Q: A histidine sits on a helix of the target, an N-acetyltransferase domain-containing protein from Thermoactinomycetaceae, facing a 66-residue minibinder.

Target sequence: MFLIRRAQISDLYSVKRLLQQAKLNDQGIDQHLEHFFIVEQTDEEEETGLVVGAIGMEVYNPYGLLRSFVLARASWNGKVGIHLIKILLAYAEALKLFEVYLVAGDSISLFQLMGFEVIDYENLPDEISDSNHVKRCKEQKGTPMVYKCFTKRKH

Starting binder: MLSLPFPKNYEQLKEFAKALARLGYYVELSENRIIAYPDPDDRDITLEAIKDKDGNFKFILRIKEN

Predicted complex (target, then binder):
Amino acid sequence: MFLIRRAQISDLYSVKRLLQQAKLNDQGIDQHLEHFFIVEQTDEEEETGLVVGAIGMEVYNPYGLLRSFVLARASWNGKVGIHLIKILLAYAEALKLFEVYLVAGDSISLFQLMGFEVIDYENLPDEISDSNHVKRCKEQKGTPMVYKCFTKRKH
Amino acid sequence: MLSLPFPKNYEQLKEFAKALARLGYYVELSENRIIAYPDPDDRDITLEAIKDKDGNFKFILRIKEN
């Protein structure tokens, strides 16, 4: 069984460990941890909340910057990953954000399925493009993408 | 250890439920609870937001393993 909940300061080490193992940017998450969710794995035999995933956002009103999407177990990630992204997008809409940006490495097709569109770096809002996270992802030649909030999805 | 609250109140709960519906969930909203399903024929995936002992809403997605 997987549980998705809000991150707390006590989760910081576990989130950093997941990001480091996935070779993702682990810098600055402490400053944005209030907008992070974690995935815990539990079962009937162990009843322990093992942190196995995370997703987060940096908020630059009225924009969000999705970051730190990571899951430790690839064989089930298709369902958990999709719902983790949907939960973050619903959270962004509940915060009245207009758009959520990200810089994708490997998961361009997944984010396109979720309704993100590829854009050029020049089309990023200044608040997003000037962030430390985007600067680092640009050095790694990531692909910027945008989700427009409050759009009805039929899928 | 307490989770940080979200939704903080009923207004955030209602906005979150509307957002889930826009994202394709079948959503049931009451004063103290959201129940959402991505597929009415697949109940292995449930999303709940429920009021805790302190009067704050807690948010939990449950996914059963295959």

How do the two meet?

A: The binder's first helix lies against the target helix carrying that histidine, His83, while its fourth strand runs beside the target's N-terminal strand. These structures and outcomes are computed predictions, with no binding measured. Every change is in the binder, and the residues it contacts are the target's.

Q: Do Arg22 to Lys and Tyr25 to Phe undermine what the starting design does well?

A: Yes, severely: no reliable complex is predicted. Arg22, in the binder's first helix, forms a salt bridge with Glu93, and Tyr25, in a loop, hydrogen-bonds to His83. Lysine is shorter and phenylalanine lacks the hydroxyl, so either could matter.

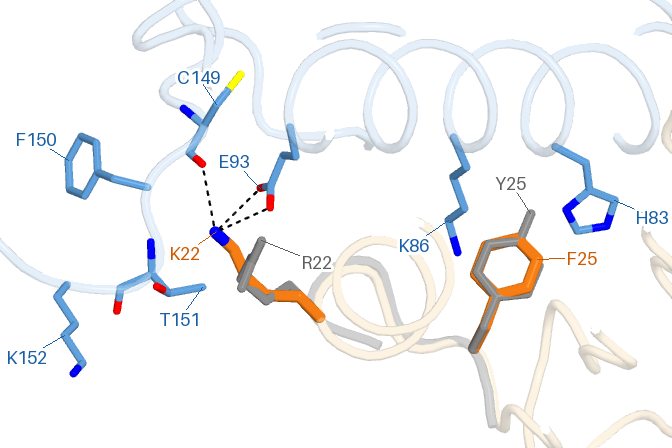
Arg22 to Lys and Tyr25 to Phe near target Glu93 and His83, with old side chains gray, new ones orange and target residues blue. These views use one predicted model apiece and draw its polar contacts as dashes; only those that persist from model to model count as bonds in the text.

Q: How do Pro5 to Lys and Leu47 to Met alter recognition?

A: Predicted recognition worsens. Loop position 5 still only grazes target Arg6, and position 47, in the third strand, still meets Ile87. These contacts don't explain the decline.

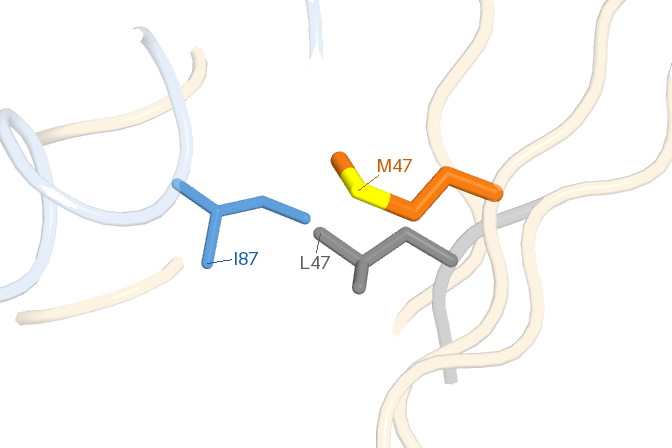
Leu47 to Met beside target Ile87.

Q: Is the version with Leu23 to Asp, Phe59 to Gly and Leu61 to Val a better binder?

A: No, it is predicted to be far poorer, with no dependable placement. Helix residue Leu23 lies against Leu89 and Ala90, where a charge probably fits badly. The fourth-strand changes remove hydrophobic bulk from around target Ile4.

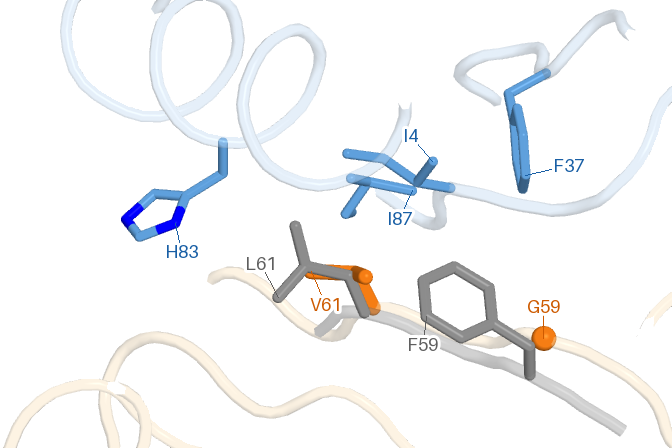
Leu61 to Val and Phe59 to Gly near target Ile4, Phe37, His83 and Ile87.

Q: Do Met1 to Thr, Phe16 to Ile and Arg22 to Trp undermine the interface?

A: Yes, heavily in the prediction, and the binder shifts. Helix residue Phe16 covers Ala90, Tyr91 and Ala94, whereas isoleucine only brushes Ala94. Tryptophan keeps Phe150 but loses the Glu93 salt bridge and a backbone hydrogen bond to Arg153. The binder's first residue stays uninvolved.

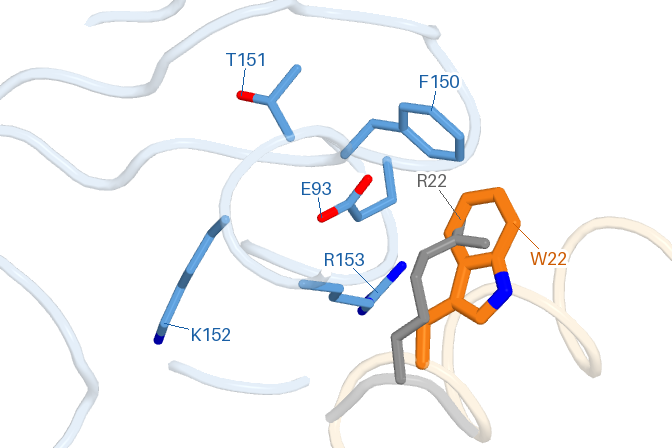
Arg22 to Trp near target Glu93, Phe150 and Arg153.

Q: What happens to recognition with Leu20 to Lys, Arg22 to Lys and Phe59 to Ala?

A: It worsens sharply, and the predicted placement becomes uncertain. Lys20 would bring charge to the helix's contact with Ala90, and alanine can hardly span target Ile4, Phe37 and Ile87 as Phe59 does. Lys22 may also contribute.

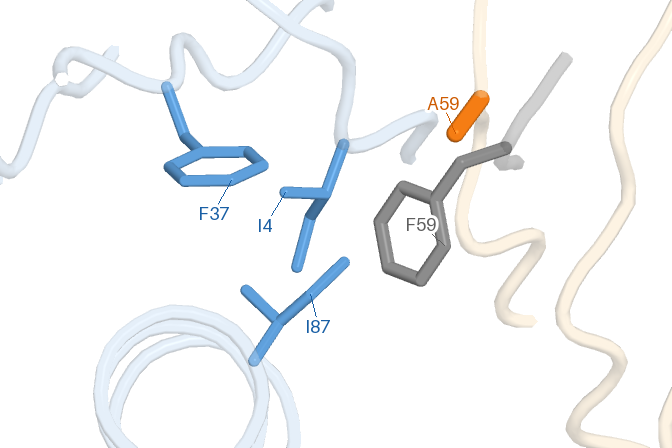
Phe59 to Ala near target Ile4, Phe37 and Ile87.

Q: Do Leu2 to Phe, Leu23 to Phe and Glu65 to Leu make a better binder?

A: No, a poorer one is predicted. The binder's new Phe2 reaches target Glu34, and position 65 stays free. Phe23 adds Glu93 and Tyr147 but loses leucine's backbone hydrogen bond to Lys86, while Arg22 loses its bond to Arg153. The ring may crowd this spot.

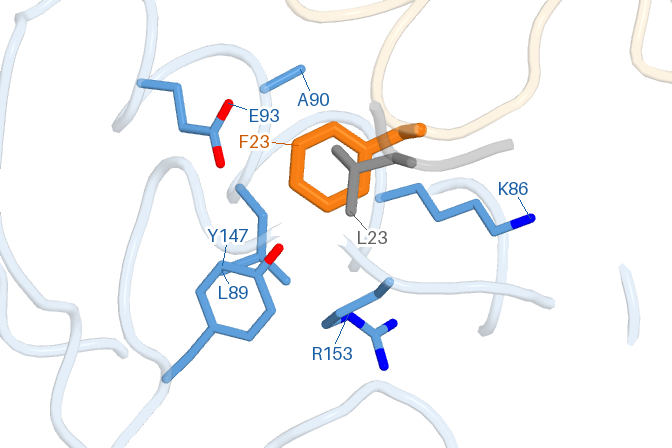
Leu23 to Phe near target Lys86, Leu89, Glu93 and Tyr147.

Q: Do Phe16 to His and Arg22 to Thr undermine the fit?

A: Yes, greatly: no convincing complex is predicted. Histidine is more polar than the ring covering Ala90 and Ala94, and short, neutral threonine cannot form a salt bridge with Glu93.

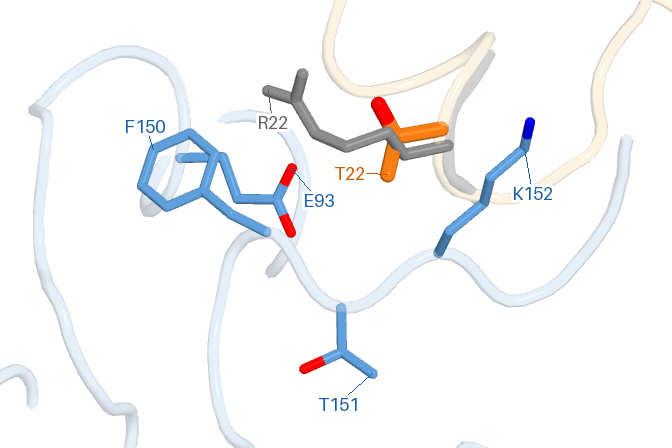
Arg22 to Thr near target Glu93 and Phe150.

Q: How do Leu2 to Val and Asn56 to Asp affect recognition?

A: Predicted recognition improves, making this the best design so far, and both changes carry forward. Position 2 has no steady contact either way. In the fourth strand, Asp56 forms a salt bridge with target Arg6 that neutral asparagine cannot. That plausibly explains the gain, though neither change is tested alone.

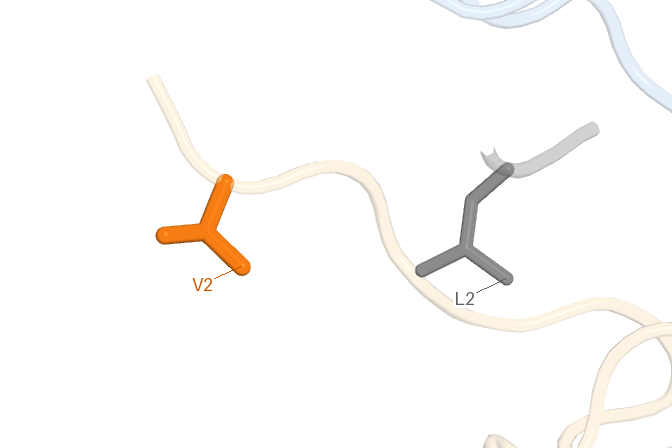
Leu2 to Val, with the old binder laid onto the new pose and no target residue close enough to draw.

Q: Do Arg22 to Trp, Tyr25 to His and Phe59 to Met beat the best design so far?

A: No, predicted binding is far poorer, with no trustworthy arrangement. The Glu93 partner goes, along with the hydroxyl near His83 and the rigid ring against target Ile4, Phe37 and Ile87. Their separate costs are unknown.

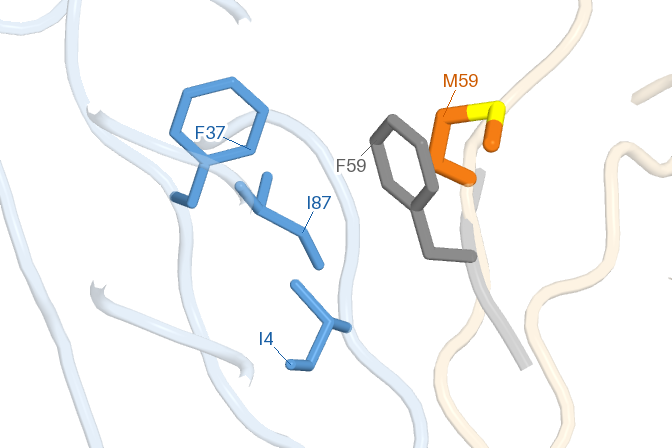
Phe59 to Met near target Ile4, Phe37 and Ile87.

Q: Do Phe16 to Met, Tyr25 to Arg and Ile45 to Glu undermine that best design?

A: Yes, badly: the model finds no secure placement. The ring over Ala90 goes, Arg25 may repel Lys86, and glutamate puts charge where third-strand Ile45 rests against Lys79 and His83.

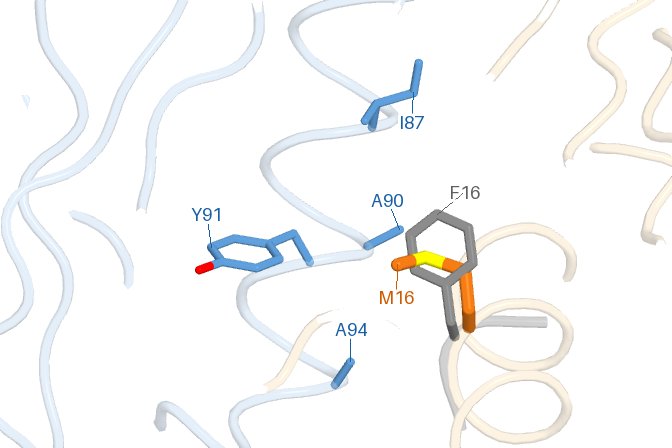
Phe16 to Met near target Ile87, Ala90, Tyr91 and Ala94.

Q: How does recognition respond to Phe6 to Ile, Phe16 to His and Glu65 to Leu?

A: It worsens greatly, with no credible complex predicted. Both phenylalanines, one in a loop and one in the helix, contact Tyr91 and Ala94, so replacing them together probably uncovers that patch. Glu65 only skims Asn77 beforehand.

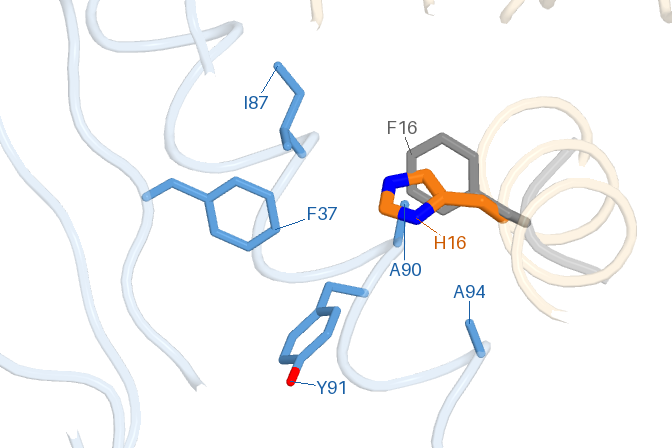
Phe16 to His near target Ala90, Tyr91 and Ala94.

Q: Is the binder better with Phe16 to Tyr, Lys58 to Ile and Ile60 to Met?

A: No, it is predicted to be much poorer. Tyr16 keeps phenylalanine's partners, and fourth-strand position 58 keeps target Leu3. Position 60 trades target Met1 for glancing contact with Phe2 and Leu3. These modest differences don't explain so large a drop.

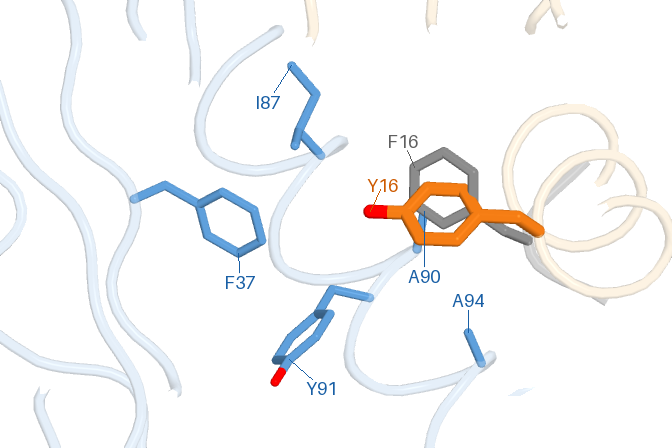
Phe16 to Tyr near target Ala90, Tyr91 and Ala94.

Q: Do Leu4 to Phe and Lys58 to Ile undermine the best design so far?

A: No, this version keeps pace in the prediction, but is not carried forward. Loop position 4 loses its backbone hydrogen bond to target Arg6, while Ile58 keeps target Leu3. That suggests the previous round's drop owes more to Tyr16 or Met60.

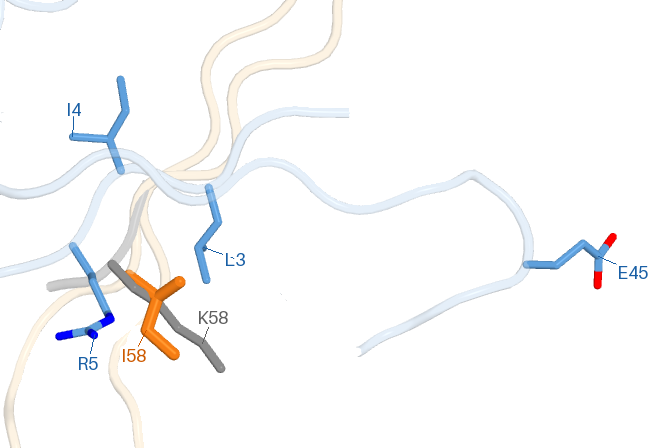
Lys58 to Ile near target Leu3, Ile4 and Arg5.

Q: How do Phe6 to Tyr, Leu23 to Gln and Phe59 to Trp alter recognition?

A: Predicted recognition worsens steeply. Tyr6 loses phenylalanine's contacts with target Arg6, Tyr91 and Ala94. Gln23 gains a hydrogen bond to Tyr147 but gives up Ala90. Trp59 keeps target Ile4 yet loses Phe37 and Ile87, perhaps because it is too bulky.

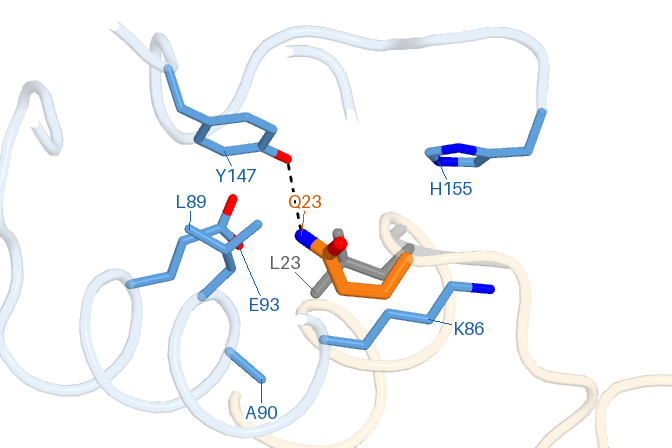
Leu23 to Gln near target Lys86, Leu89, Ala90 and Tyr147.

Q: Do Phe6 to Tyr and Glu15 to Ala give a better binder?

A: No, the prediction is poorer. Tyr6 again has no steady partner, and alanine removes the helix's salt bridge from Glu15 to Lys96, along with its contact with Ala94.

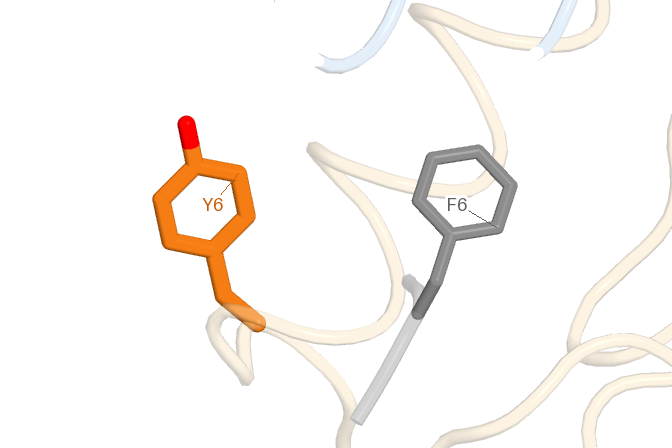
Phe6 to Tyr, with the old binder laid onto the new pose and no target residue close enough to draw.

Q: Do Leu4 to Phe, Phe6 to Tyr and Lys8 to Ser undermine the best design so far?

A: No, they are predicted to build on it, and all three are kept. Positions 4 and 6 lose their target contacts, and position 8 has none either way. Asp56 now also rests against target Arg6, but the contacts don't clearly explain the gain. Tyr6 is evidently tolerable here, so the preceding losses may owe more to its companions.

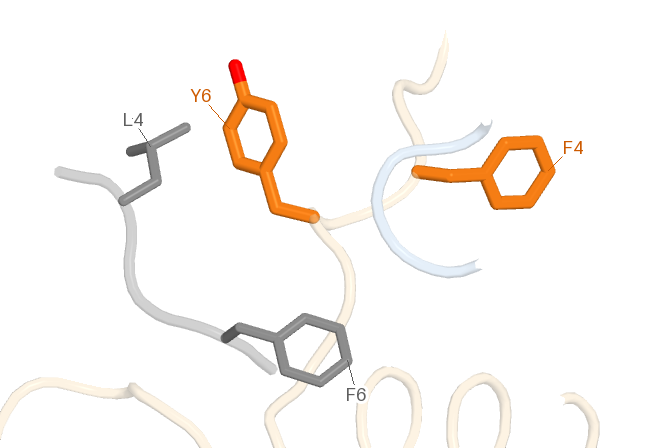
Phe6 to Tyr and Leu4 to Phe, with the old binder laid onto the new pose and no target residue close enough to draw.

Q: Which design is best overall?

A: That last one, with a confidently modelled interface and better predicted binding than the start. It carries Val2, Phe4, Tyr6, Ser8 and Asp56.

Final binder: MVSFPYPSNYEQLKEFAKALARLGYYVELSENRIIAYPDPDDRDITLEAIKDKDGDFKFILRIKEN

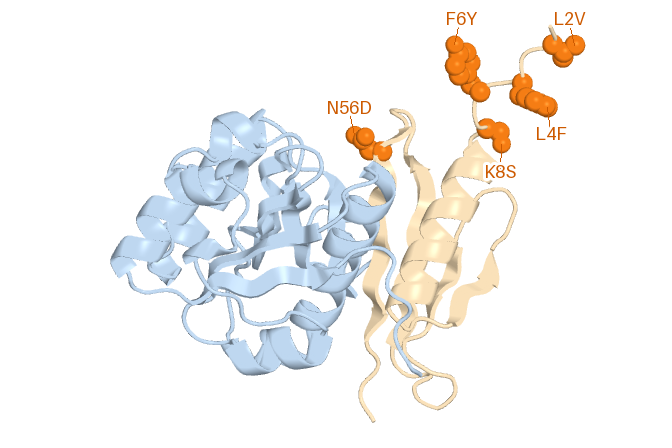
The whole final complex, with the target pale blue, the binder pale orange and side chains differing from the start as orange spheres.

Q: What does this target want from a binder?

A: The predictions favor hydrophobic Phe16, Leu20 and Leu23 around target Ala90, with Arg22 reaching Glu93 and Tyr25 hydrogen-bonding to His83. In the binder's sheet, they favor nonpolar Ile45, Leu47 and Leu61 against the target helix, Phe59 among target Ile4, Phe37 and Ile87, and an acidic residue at 56 facing target Arg6.

They disfavor adding charge to the nonpolar contacts, resizing Phe59, or replacing Phe16, Arg22 or Leu23, even conservatively. The binder's N-terminal loop appears more forgiving. Because the changes come in groups, each single-position preference remains an inference.